The surface covered by this nanobody consisted mostly of loops, with a few adjoining strand residues, on a type II toxin-antitoxin system PemK/MazF family toxin from Halobacteria. All structures and binding changes described here were computed, and none was measured.

Target sequence: MAYPQSAIVIAEDPFGNAPKRPYLILSNDHVPFYGQEYIAVVITTTARTEAIELTTNRFEKGRLPQMSYVSPWSVLTLKDWMITKQPAKATDTTVDDVRQEMEAYLRTD

Starting nanobody: QVQLVESGGGLVQAGGSLRLSCAASESISSFKMMGWFRQAPGPEREFVATIVISNDKTYYRNSVKGRFTISRDNAKNTVYLQMNNMKPEDTAVYYCAAARRLGWFEAGDFDYWGQGTQVTVSS

Numbering ran sequentially along each chain, without an antibody numbering scheme. The nanobody's framework residues F47, R61 and N62, with Y59 of CDR2, lay along the target's G16–P19 loop. CDR3 reached target residues I10, P19, R21, P22, T44, T45 and L64–Q66. Each step altered the nanobody and was compared with the parent sequence, the best design up to that point.

Step 1 combined G108L and D109Q in CDR3, and predicted binding deteriorated. G108 had only grazed the target's T45 and Q66, while D109 rested against both. The variant could not be placed reliably, and either substitution might have been responsible.

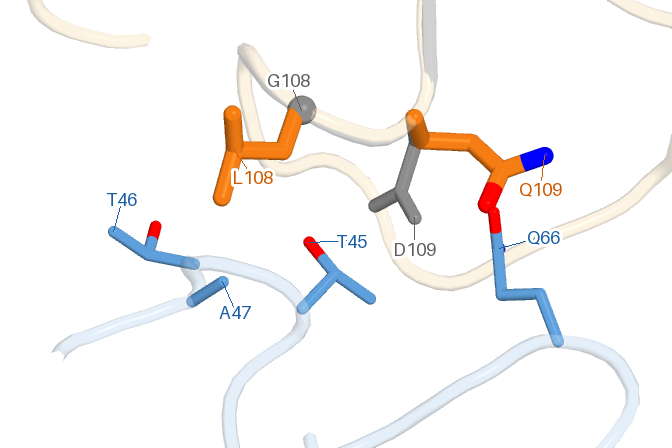
G108L and D109Q laid onto the parent's pose near target T45 and Q66, with old side chains gray, new ones orange and target residues blue. Each close-up shows one of several predicted models, with close polar atoms joined by dashes; the discussion ignores those that don't recur across predictions.

In step 2, with D109I alone, modelled recognition was poorer than the parent's. A branched hydrocarbon replaced the carboxylate beside the target's polar T45 and Q66, and no dependable complex emerged.

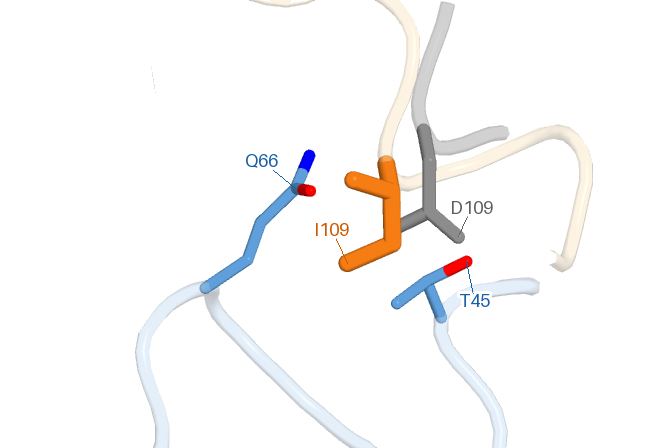
D109I beside target T45 and Q66.

What R101L did in step 3 was reduce predicted binding. This CDR3 arginine had lain against target Q66 and hydrogen-bonded to it. Leucine's side chain could offer no such bond, which may be why the binding mode became uncertain.

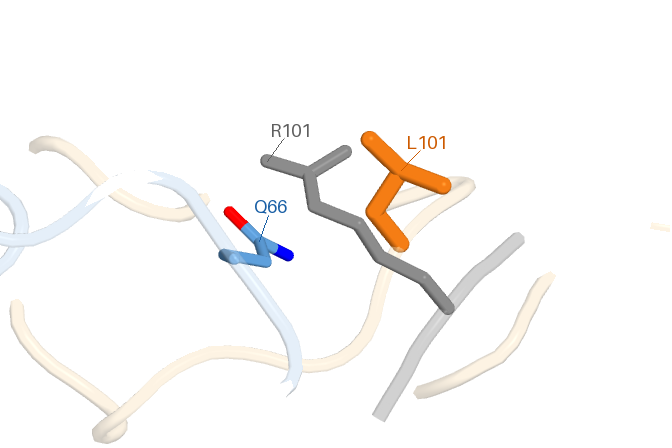
R101L with target Q66.

Under D109S, in step 4, the computed interaction was disfavoured. Serine kept the position polar but gave up charge and some reach toward the target's T45 and Q66, and the placement was unreliable.

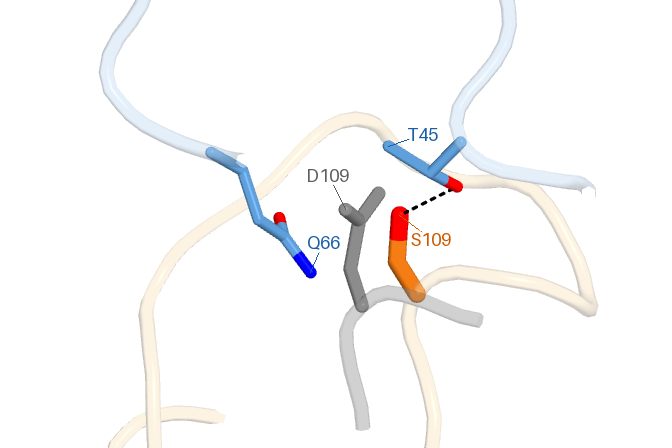
D109S near target T45 and Q66.

Step 5 introduced L102D, and predicted binding improved. Both residues hydrogen-bonded to target Q66 through their backbone, so that contact did not explain the gain. Aspartate may simply have suited a CDR3 position where leucine had found nothing to pack against. L102D was carried forward.

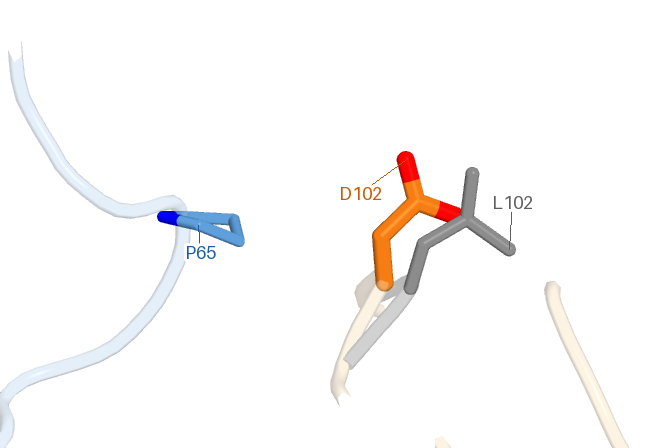
L102D near target P65.

With Y59F in step 6, predicted recognition fell below the parent's. The CDR2 tyrosine had leaned on target P19, as phenylalanine could in principle also do, yet the variant had no well-defined position. That contact left the need for a hydroxyl unexplained.

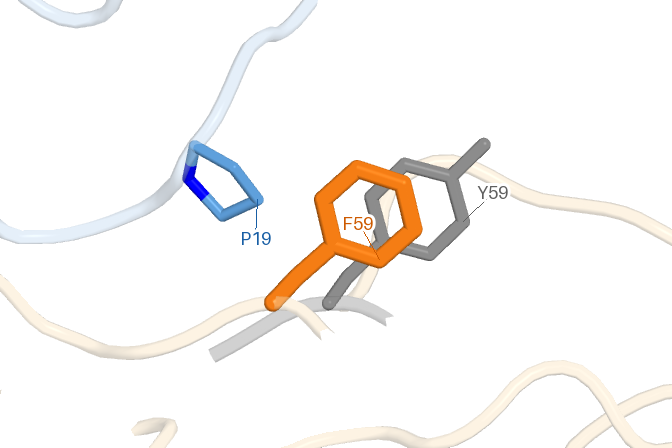
Y59F beside target P19.

Step 7 paired D102N with E106Y, which sharply reduced predicted binding. D102 had offered its backbone to target Q66, while E106 in CDR3 formed a salt bridge with target R21 and hydrogen bonds with T44 and T45. No convincing complex remained. Putting a bulky, neutral ring in that polar site was the likelier cause, though it was not tested alone.

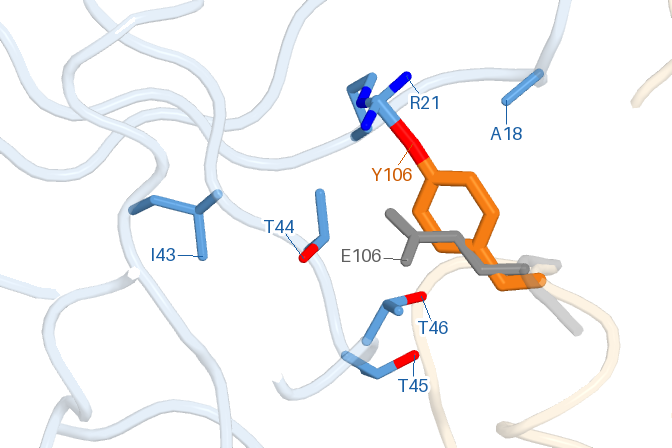
E106Y among target A18, R21 and I43–T46.

Under D109T, in step 8, the modelled interaction was disfavoured. In this parent D109 hydrogen-bonded to the target's T45 and Q66. Threonine's hydroxyl was apparently no replacement for the carboxylate, and the docking was left in doubt.

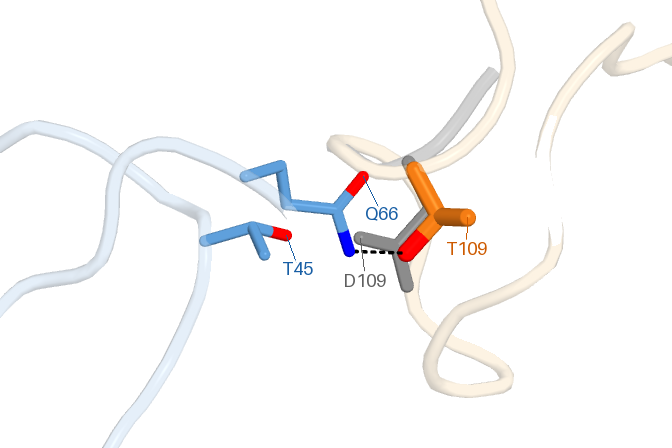
D109T with target T45 and Q66.

Step 9 made D109M, and predicted binding improved. Methionine gave up the aspartate's hydrogen bonds and its contact with target T45, settling against Q66. Elsewhere, R101 stopped packing against Q66 and D102 lost its bond to it, but the backbone of G103 bonded to target K20 and W104 reached K20 and R21. Since isoleucine had lost ground here in an earlier parent, hydrophobicity alone seemed insufficient; a long, flexible, nonpolar chain may have let CDR3 reseat. D109M joined the parent sequence.

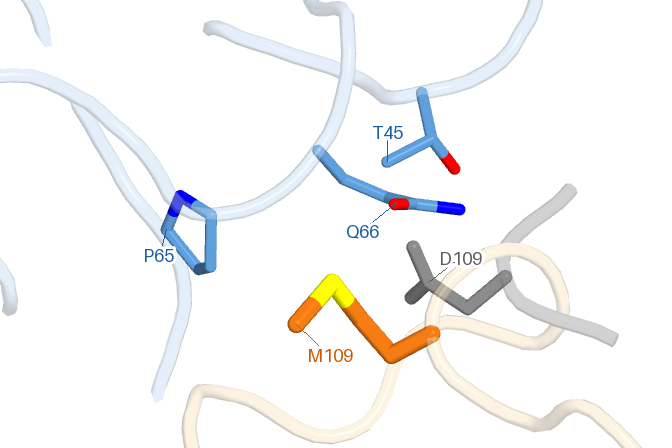
D109M beside target T45, P65 and Q66.

With Y59F and G108S together in step 10, computed recognition was far poorer. Y59 had been lying against target P19 and K20, and the backbone of G108 had bonded to Q66. The variant found no trustworthy placement. Y59F had already been costly alone, so the serine's share was unclear.

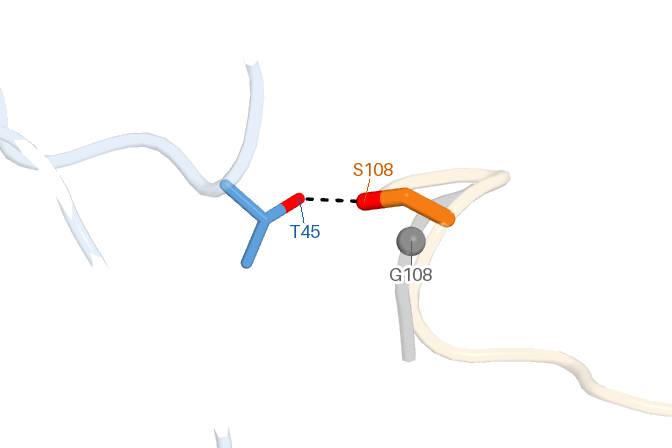
G108S near target T45.

What G108N did in step 11 was lower predicted binding. Asparagine traded glycine's backbone bond to target Q66 for packing and hydrogen bonds with T45, while R101 and M109 gained contacts with target P65. The added contacts did not account for the decline; perhaps the loop needed glycine's conformational freedom.

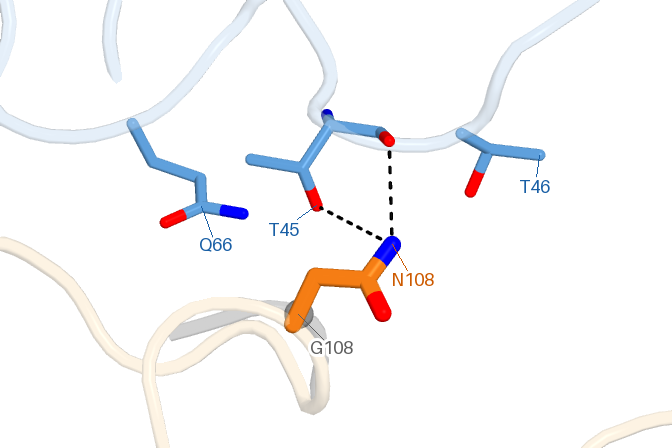
G108N among target T45, T46 and Q66.

Under E106D, in step 12, the predicted interaction was disfavoured. Aspartate kept the salt bridge to target R21 and bonds to T45 but lost T44. The backbone of G108 switched from target Q66 to T45, G103 let go of K20, and W104 left T45. A shorter acid may have reached the arginine only by pulling the loop out of place.

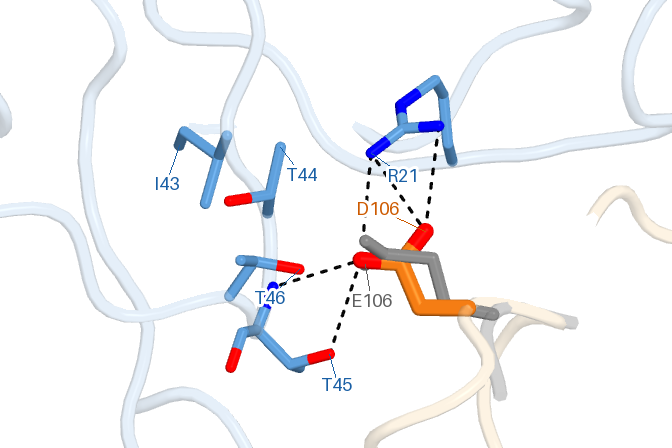
E106D with target R21 and I43–T46.

Step 13 made F105Y in CDR3, and modelled binding deteriorated. Both rings lay against target P19 and K20. The added hydroxyl found no partner on the target, and the bond from G103 to K20 disappeared, suggesting a small disturbance with nothing in return.

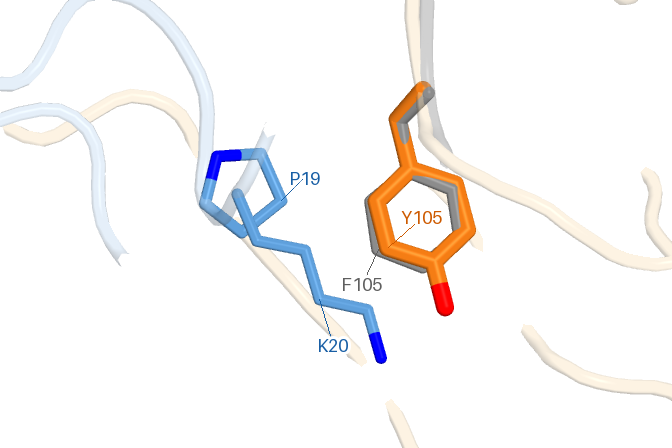
F105Y against target P19 and K20.

With R101K and W104M in step 14, predicted recognition was far better than the parent's. Lysine kept arginine's hydrogen bond to target Q66, and also lay against P65 and bonded to its backbone. Tryptophan had spread across target K20, R21, P22, T45, L64 and P65, whereas methionine occupied a compact nonpolar patch formed by I10, P22 and P65.

Around them, F105 gained a main-chain hydrogen bond with target K20, the backbone of G108 bonded to T45, and E106 met P22. G103 lost its bond to K20, and E106 lost T44. The slimmer side chains may have let CDR3 fit more snugly, but neither substitution could be credited alone. Both were carried forward.

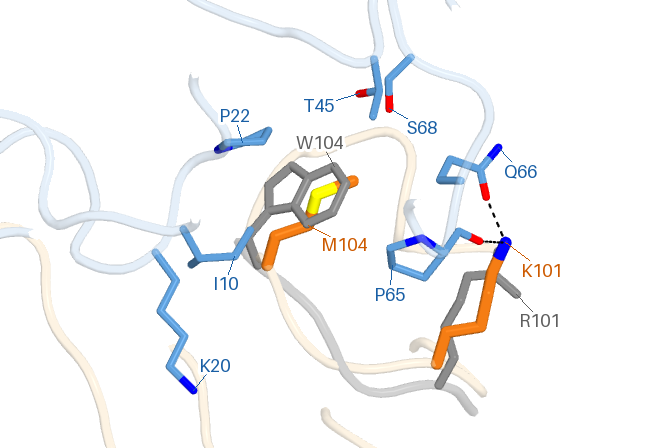
R101K and W104M among target I10, K20, P22, T45, P65, Q66 and S68.

Step 15 combined Y59D and E106I, which greatly reduced predicted binding. Y59 by then hydrogen-bonded to target K20 as well as resting on P19 and K20, and E106 still paired with R21. The variant removed both the ring and the salt-bridging acid and could not be positioned reliably, leaving their separate costs unknown.

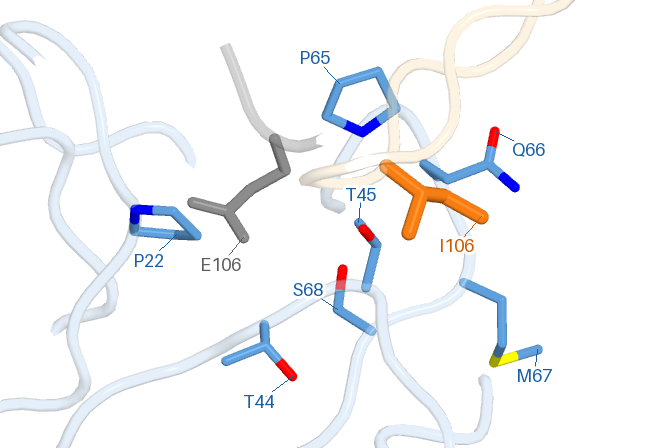
E106I laid onto the parent's pose near target P22, T44, T45 and P65–S68.

Under K101D, in step 16, the computed interaction was strongly disfavoured. Lysine had donated hydrogen bonds at the target's P65 backbone and Q66. Aspartate, short and normally only an acceptor, presumably could not take over, and no credible complex was obtained.

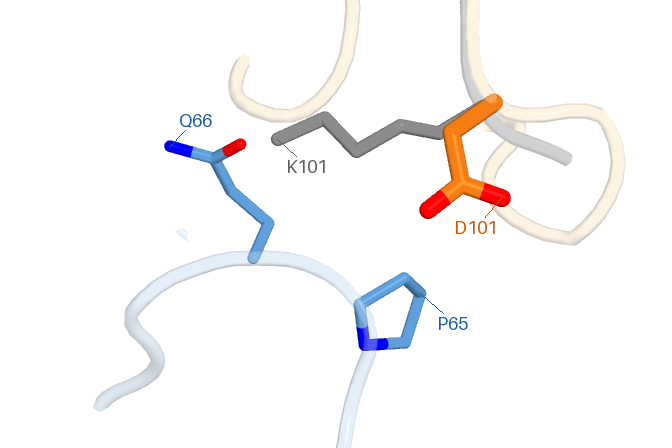
K101D laid onto the parent's pose beside target P65 and Q66.

Step 17 returned to E106D in the newer parent, and predicted binding deteriorated steeply. Glutamate had paired with target R21 while lying against P22 and T45. This time aspartate left the whole arrangement uncertain, again suggesting that length mattered as well as charge.

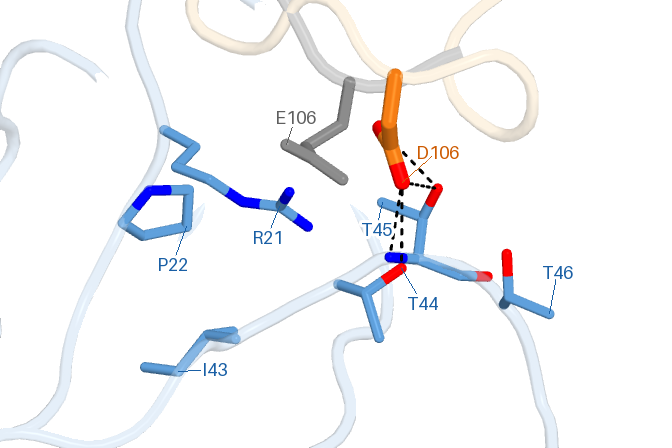
E106D among target R21, P22 and I43–T46.

The best design overall came from step 14. It carried R101K, L102D, W104M and D109M, had a confidently modelled interface, and was predicted to bind far better than the starting nanobody.

Final nanobody: QVQLVESGGGLVQAGGSLRLSCAASESISSFKMMGWFRQAPGPEREFVATIVISNDKTYYRNSVKGRFTISRDNAKNTVYLQMNNMKPEDTAVYYCAAARKDGMFEAGMFDYWGQGTQVTVSS

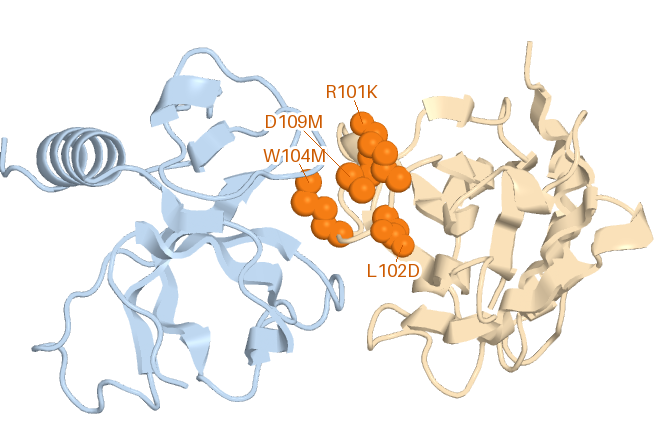
The whole final complex, with the target pale blue, the nanobody pale orange and side chains that differ from the start as orange spheres.

The predictions favoured a CDR3 with glutamate at 106 to reach target R21 and a long, basic hydrogen-bond donor at 101 for the P65–Q66 loop. Lysine at 101 did best in company with methionine at 104, which covered the target's I10, P22 and P65. They also favoured phenylalanine at 105 and tyrosine at 59 against target P19 and K20, glycine at 108, methionine at 109 beside target P65, and aspartate over leucine at 102. The framework contributed through residues that were never varied: F47 against target A18 and P19, R61 at N17, N62 at G16, and E44 in a salt bridge with R48.

The changes to avoid, on these predictions, were shortening or removing the acid at 106, placing leucine or aspartate at 101, adding a side chain at 108, using serine, threonine or isoleucine at 109, and exchanging tyrosine and phenylalanine at either 59 or 105.